# Nanobody variants against a Niallia YolD-like family protein

Target, a YolD-like family protein from Niallia: MRSLELDEDKWNDIDVLIHEAMEYNQLLKYSLYNNGYINTLIGRTVYIDYLNNQLRIQDEKDYIHYVSFRKLVDVERA

Starting nanobody, numbered sequentially along the chain: QVQLVESGGGLVQAGGSLRLSCAVSGRILGIDGVGWFRQAPGKEREFVATIRVDDGITLYADSVKGRFTISRDTAKNMVFLQMNSLKIEDTALYYCAVARLKSGVSLYSPSDYKYWGQGTQVTVSS

Co-folded model of the target and the binder:
């Protein structure tokens, strides 16, 4: 496991934001932990794979990124 | 607002088969395990089977090993319990349950699971 542990309130806030943005097809800014670095991805969640703890995020160039929940540090409005 | 919706219960003769389904949705980012428990009248809720999400390892109670198979369809966010060679003692209310991703839980105990469905009744007759 190599995600930063987030408290339950932070996960709930991220959960709400992702679901709201999916409903309205809105772009979000995802902060991701990768090998000691925090990188950002601008895109929209197009599918939540609950049973693999994974988001499918489409970026502005229409590429699909498969992102583990474990790498997710923060989500903000873009 | 986690939604766990069980289906597939019913009345079946001993020796028969049923397949239970659990649809997983709602605000639940981070799942450690998804499993099945059952409760017969007058008894405590008991572990049946679970899938650990991260590696797909399946765990079974000794009483069902070899007869029941837990599986998942991630494209549909569904978990299944295939129940074969059913016995009268398998009669119970079957619950789908989810353990949140975090702590080092064993996934065998009901206390490891935060969210529960309403249950689907399985009745095995002779």
């Amino acid at each position: 496991m190599r995600s930063l542990e987030l408290d339950e309130d932070k996960w709930n806030d991220i959960d709400v934001l992702i679901h709201e943005a999916m409903e309205y097809n809105q772009l979000l800014k995802y902060s991701l932990y990768n090998n000691g670095y925090i990188n950002t991805l601008i895109g929209r969640t197009v599918y939540i794979d609950y049973l693999n703890n994974q988001l499918r995020i489409q970026d502005e160039k229409d590429y699909i990124h498969y992102v583990s929940f474990r790498k997710l540090v923060d989500v903000e409005r873009a | 607002q986690v939604q766990l919706v069980e289906s597939g219960g019913g009345l079946v003769q001993a020796g028969g088969s049923l397949r239970l389904s659990c649809a997983v949705s709602g605000r639940i980012l981070g799942i450690d395990g998804v499993g099945w428990f059952r409760q017969a009248p007058g008894k405590e809720r008991e572990f049946v089977a679970t899938i650990r999400v991260d590696d797909g390892i399946t765990l079974y109670a000794d009483s069902v090993k070899g007869r029941f198979t837990i599986s998942r369809d991630t494209a549909k966010n569904m978990v299944f319990l295939q129940m074969n060679s059913l016995k009268i003692e398998d009669t119970a209310l079957y619950y789908c349950a989810v353990a949140r991703l975090k702590s080092g839980v064993s996934l065998y105990s009901p206390s490891d699971y935060k969210y529960w469905g309403q249950g689907t009744q399985v009745t095995v007759s002779s």

All structures and binding changes here are computed predictions, not measurements.

## G30S

G30 lies in the nanobody's CDR1 and has no dependable contacts, as the starting design cannot be placed confidently. The predicted effect is positive, and this variant becomes the reference. S30 grazes target N53, F69 and R70. Replacing flexible glycine may steady the loop.

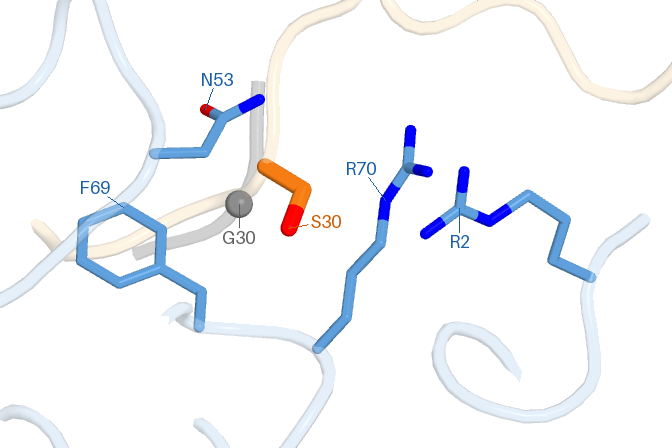
G30S near target N53, F69 and R70, with the old side chain gray, the new one orange and target residues blue. Only one of the repeated predictions is pictured each time, with dashes for its possible hydrogen bonds; the discussion ignores those that don't recur across predictions.

## V34Y/V53A/K102R

V34 in CDR1 brushes target L51, V53 in CDR2 brushes target L51, N52 and N53, and K102 in CDR3 has no stable contact. Predicted affinity is much lower, so the reference stays. No reliable pose remains. Tyrosine may crowd the L51 loop, but the mutations cannot be separated.

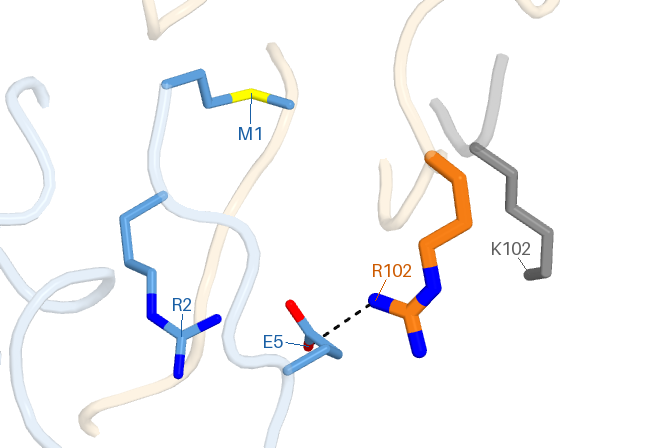
K102R with target M1, R2 and E5.

## I28N/L29Y/R100N

In CDR1, I28 hydrogen-bonds through its backbone to target D15 and packs against D15, I18, H19, I48 and F69. L29 skims target N53 and F69, while R100 in CDR3 has no steady partner. The predicted effect is strongly negative, and the variant is dropped. Its placement becomes uncertain, plausibly because polar asparagine suits the largely hydrophobic site of I28 poorly.

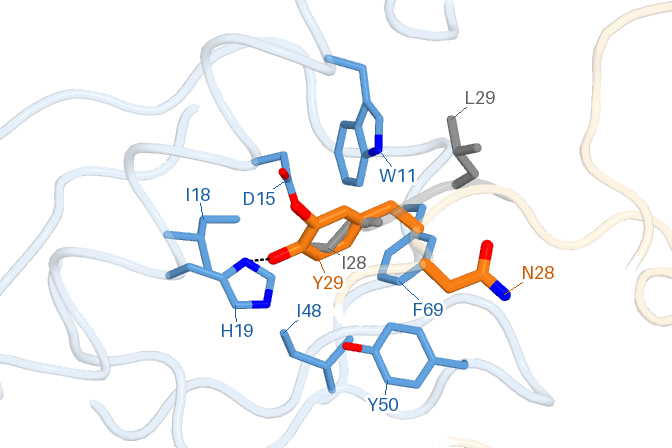
I28N and L29Y with target W11, D15, I18, H19, I48 and F69.

## L29I/S30P/R100Q

L29 and S30 lightly touch target N53 and F69, S30 also reaches target R70, and R100 makes no lasting contact. Predicted affinity is higher, and all three mutations are kept. I29 packs on target W11, P30 rests against W11, F69 and R70, and Q100 grazes E8. Nanobody R27 and I31 gain hydrogen bonds to target E8 and R70, respectively. A stiffer loop covering aromatic surface could explain the gain.

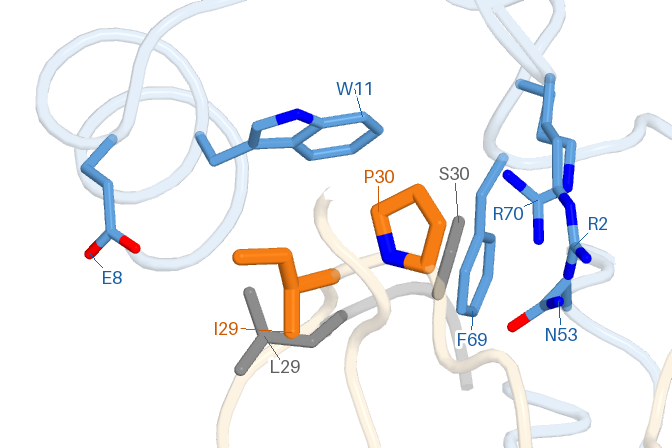
L29I and S30P with target W11, F69 and R70.

## I31D

The backbone of I31, in CDR1, hydrogen-bonds to target N53 and R70. The predicted effect is negative, and I31 stays. D31 keeps only the N53 bond, and framework T74 loses its packing on target N52. Isoleucine may support the loop's shape in a way aspartate cannot.

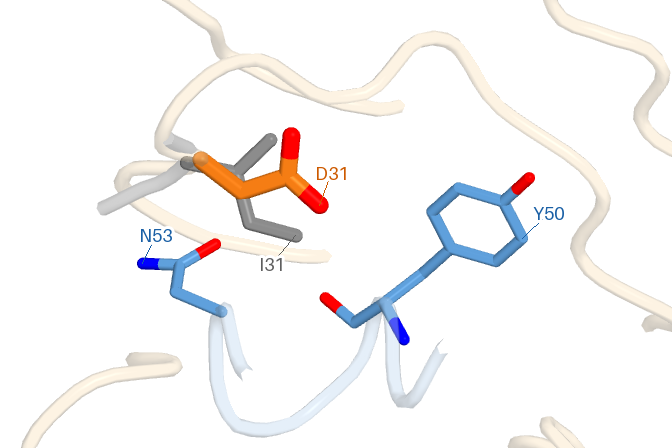
I31D with target Y50 and N53.

## V105T

V105 in CDR3 has no stable target contact. Predicted affinity is essentially unchanged, and the reference stands. T105 finds no partner either, which probably explains why the added polarity matters little.

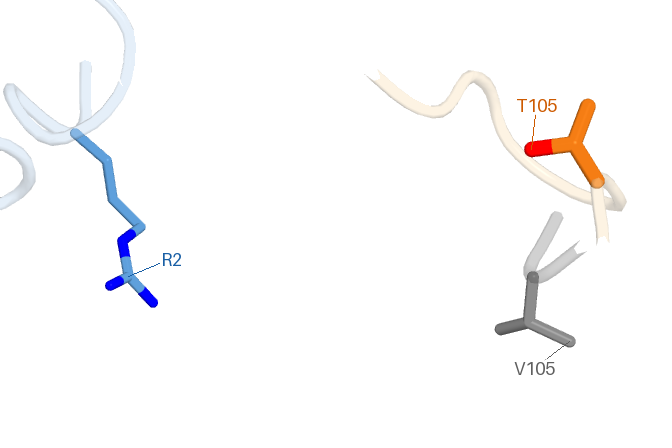
V105T with target R2.

## I31S/D32E/V34A

In CDR1, I31 bonds through its backbone to target N53 and R70, D32 forms a salt bridge with R70, and V34 brushes target L51. Predicted affinity is lower, so none is kept. S31 retains only the N53 bond, E32 loses the bridge, and A34 still brushes L51. Nanobody P30 also leaves target R70, suggesting that a looser hold on this arginine contributes.

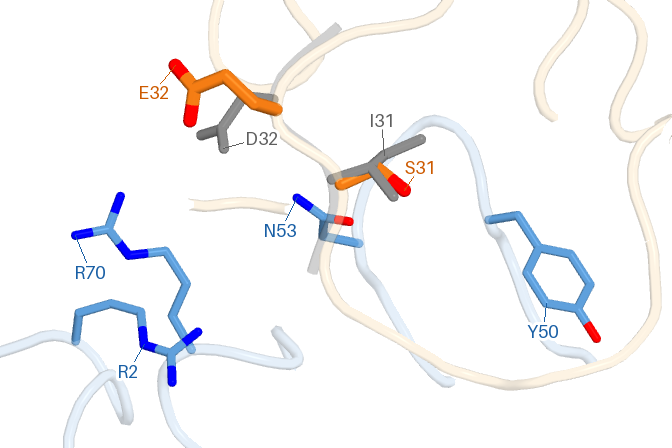
I31S and D32E with target Y50, N53 and R70.

## G26Y

G26 in CDR1 makes backbone hydrogen bonds to target H19 and Y50. The predicted effect is strongly positive, making this the new reference. Y26 gives up the H19 bond but keeps the one to Y50 and packs against that residue, replacing nanobody V24 there. I28 now reaches target L55 and Q100 hydrogen-bonds to target E8, though R27 loses some contacts. The aromatic ring probably covers surface that glycine cannot.

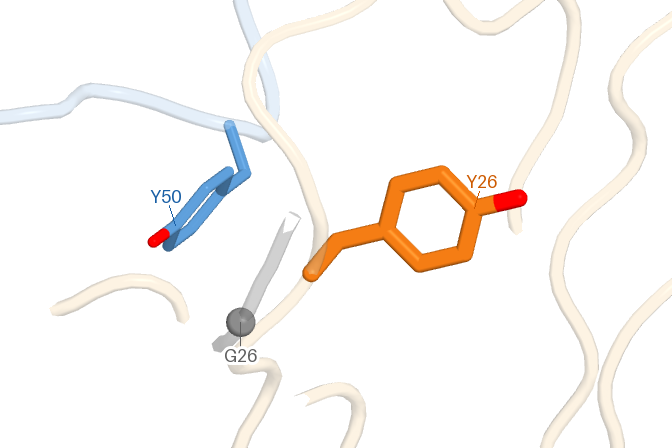
G26Y with target Y50.

## I28P/I29W/P30F

I28 fills the site formed by target D15, I18, H19, I48, L55 and F69. I29 and P30 lie on target W11, with P30 also on F69 and R70. Predicted affinity is far lower, and the reference is retained. The pose shifts: W29 takes over much of the I28 site, P28 moves onto target Y50, and F30 packs on target E5, W11, F69 and R70. Nanobody Y26 loses Y50. Proline lacks a backbone NH, and the bulky rings may force the loop out of register.

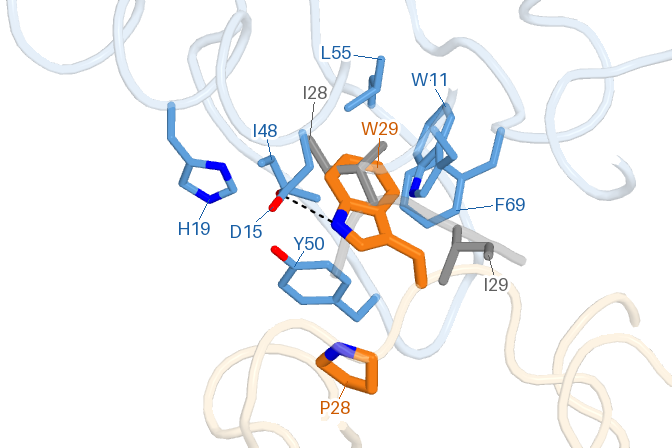
I28P and I29W with target W11, D15, I48, Y50, L55 and F69.

## I28L

I28 has a backbone bond to target D15 and packing that extends to H19 and I48. The predicted effect is strongly negative, so isoleucine stays. L28 keeps the bond and gains target W11, but loses H19 and I48. Since these side chains are isomers, shape seems to matter beyond hydrophobicity.

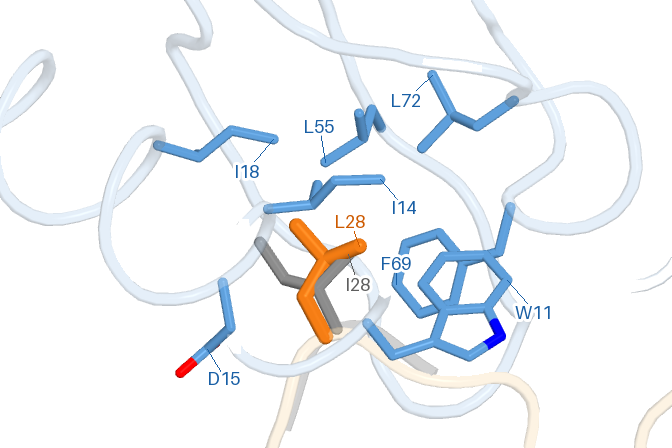
I28L with target W11, D15, I18, L55 and F69.

## Y26G/P30G/T58L

Y26 packs on target Y50, P30 on target W11, F69 and R70, and T58 in CDR2 has no steady contact. Predicted affinity is much lower, and the variant is set aside. G26 makes only backbone bonds, G30 merely grazes target N53 and F69, and L58 finds no partner. Nanobody I28 and I29 lose target L55 and W11, respectively. The glycines likely cost both packing and rigidity.

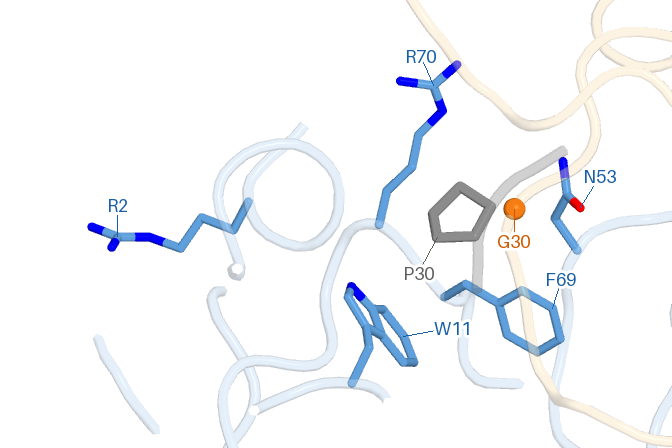
P30G with target W11, N53, F69 and R70.

## I29V

I29 rests on target W11. The predicted effect is neutral, and I29 is retained. V29 still packs on W11, although nanobody I28 loses target L55. A smaller beta-branched side chain appears sufficient here.

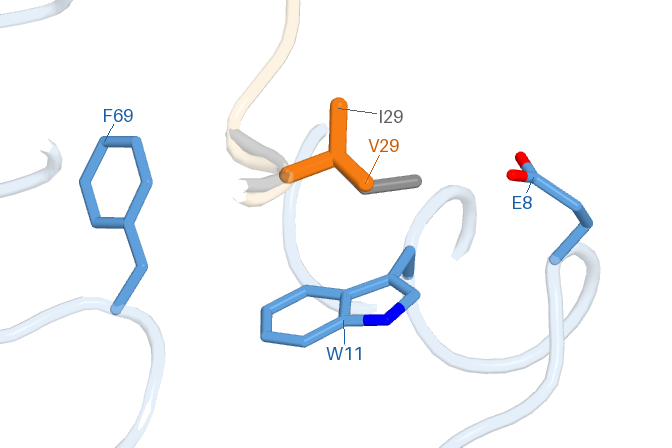
I29V with target E8, W11 and F69.

## I28M/D54E/Q100P

I28 occupies its site by target D15 and F69, D54 in CDR2 hydrogen-bonds to target N53 and pairs with R70, and Q100 bonds to target E8. The predicted effect is strongly negative, leaving the reference in place. M28 gains target W11 but loses H19 and I48, as leucine did. E54 and P100 have no stable contacts, and nanobody D32 loses its bridge to R70. Both packing and polar losses may contribute.

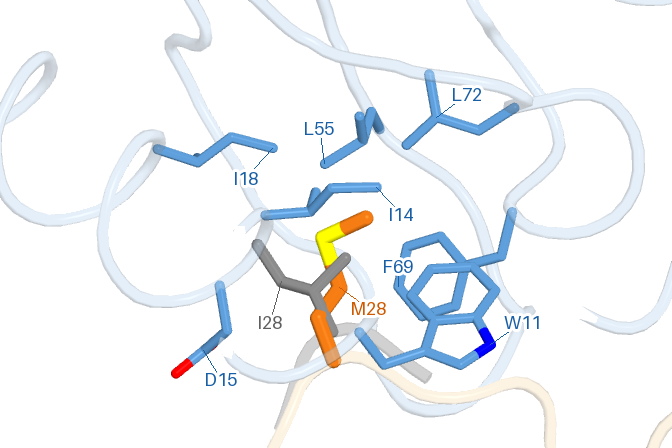
I28M with target W11, D15, I18, L55 and F69.

## Y26G/V34G/D54E

Y26 packs on target Y50, V34 on target L51, and D54 engages target N53 and R70. Predicted affinity ends up far lower, and nothing is carried forward. G26 is left with backbone bonds, while G34 and E54 lose steady contact. Removing the tyrosine could account for much of this, given the effect of adding it alone.

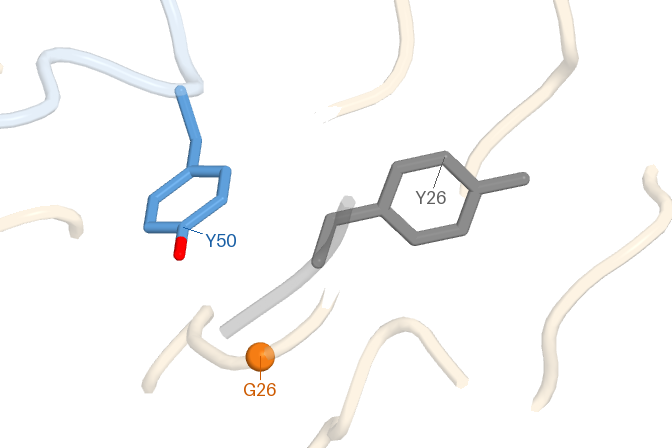
Y26G with target Y50.

## Y26G/I29L/P30G

Y26 covers target Y50, while I29 and P30 share target W11. The predicted effect is strongly negative, so the reference holds. The model no longer settles on a pose. These mutations restore the starting CDR1, suggesting that Q100 alone cannot sustain the interface.

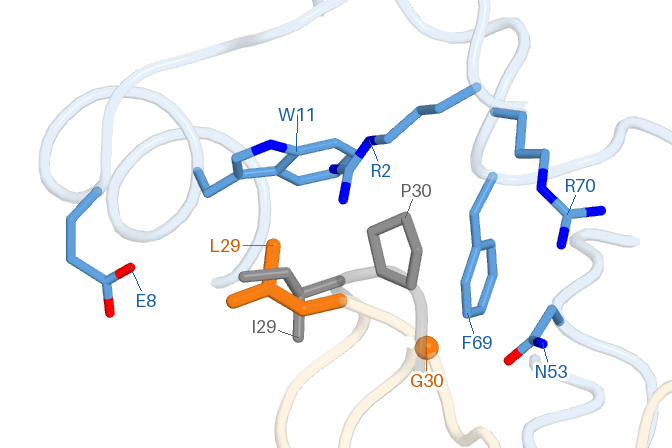
I29L and P30G with target W11, F69 and R70.

## K114S

K114 in CDR3 forms a salt bridge with target E8. Predicted affinity stays about level, and K114 remains. S114 has no stable contact. The bridge seems dispensable, perhaps because nanobody R27 and Q100 also engage E8.

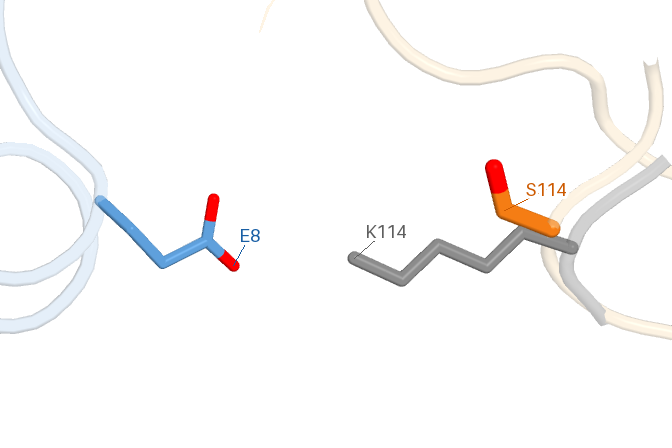
K114S with target E8.

## I28M/I31L/K114R

I28 packs in the site that includes target H19, I31 makes a backbone bond to target N53, and K114 pairs with target E8. Predicted affinity is much lower, and the variant is dropped. L31 and R114 preserve their predecessors' contacts, while M28 loses H19. An altered fit at 28 or 31 may be responsible, but the contacts say little about so large a loss.

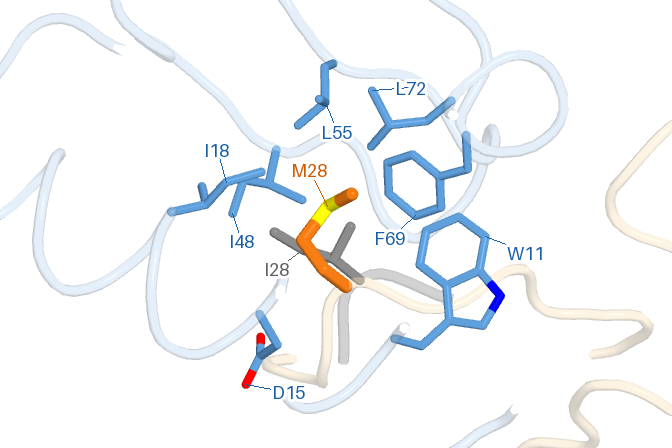
I28M with target D15, I18, I48, L55 and F69.

## I31A

I31 contacts the target through a backbone bond to N53. The predicted effect is strongly negative, and I31 stays. A31 keeps that bond, so the contacts do not explain the result. The larger side chain may brace CDR1 from within.

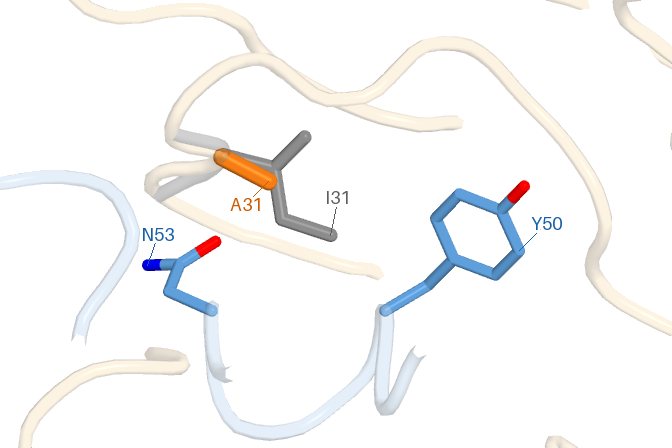
I31A with target Y50 and N53.

## I28T/I31V/Q100H

I28 packs from target D15 across to L55, I31 bonds to target N53, and Q100 to target E8. Predicted affinity is far lower, so the reference is unchanged. T28 adds a hydrogen bond to D15 but loses H19, I48 and L55. V31 keeps its backbone bond, and H100 only grazes E8. The added bond probably cannot offset the lost packing.

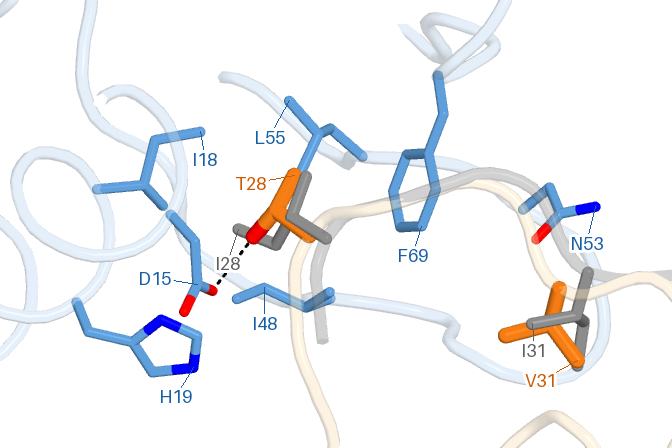
I28T and I31V with target D15, I18, H19, I48, N53 and L55.

## What this target wants from a binder

The best design carries G26Y/L29I/G30P/R100Q, with a confident modelled interface and much higher predicted affinity than the start.

Its sequence is: QVQLVESGGGLVQAGGSLRLSCAVSYRIIPIDGVGWFRQAPGKEREFVATIRVDDGITLYADSVKGRFTISRDTAKNMVFLQMNSLKIEDTALYYCAVAQLKSGVSLYSPSDYKYWGQGTQVTVSS

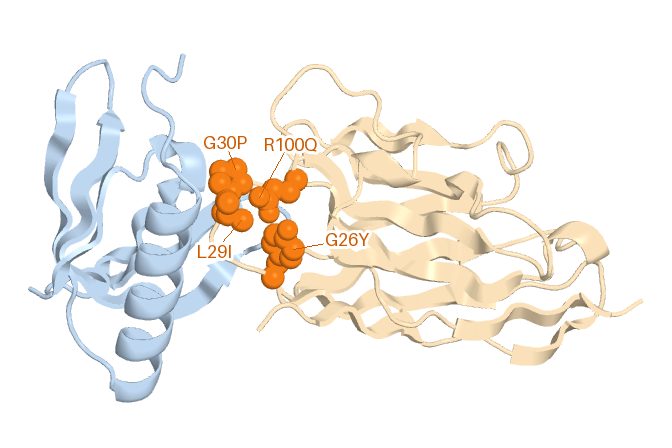
The final complex, with the target pale blue, the nanobody pale orange and side chains that differ from the start as orange spheres.

The predictions favor an interface centered on CDR1. They prefer tyrosine at 26 against target Y50, and isoleucine at 28 among target D15, I18, H19, I48, L55 and F69. Isoleucine or valine suits 29 on target W11, and proline at 30, though never tested alone, fits against W11, F69 and R70. Isoleucine is also preferred at 31, despite contacting the target only through its backbone.

Around this core, nanobody D32 and D54 pair with target R70. Glutamate loses either bridge, though it was tried only alongside other mutations. Framework V24, R72, T74 and V79 pack on target L51, and N77 hydrogen-bonds to target Y47, I48 and Y50, but these positions are untested. In CDR3, Q100 bonds to target E8, while V105T and K114S are tolerated.

The predictions argue against glycine at 26 or 30, bulky aromatics at 29 and 30 together, and small or charged residues at 31. They also disfavor every variant that replaces I28, even with leucine.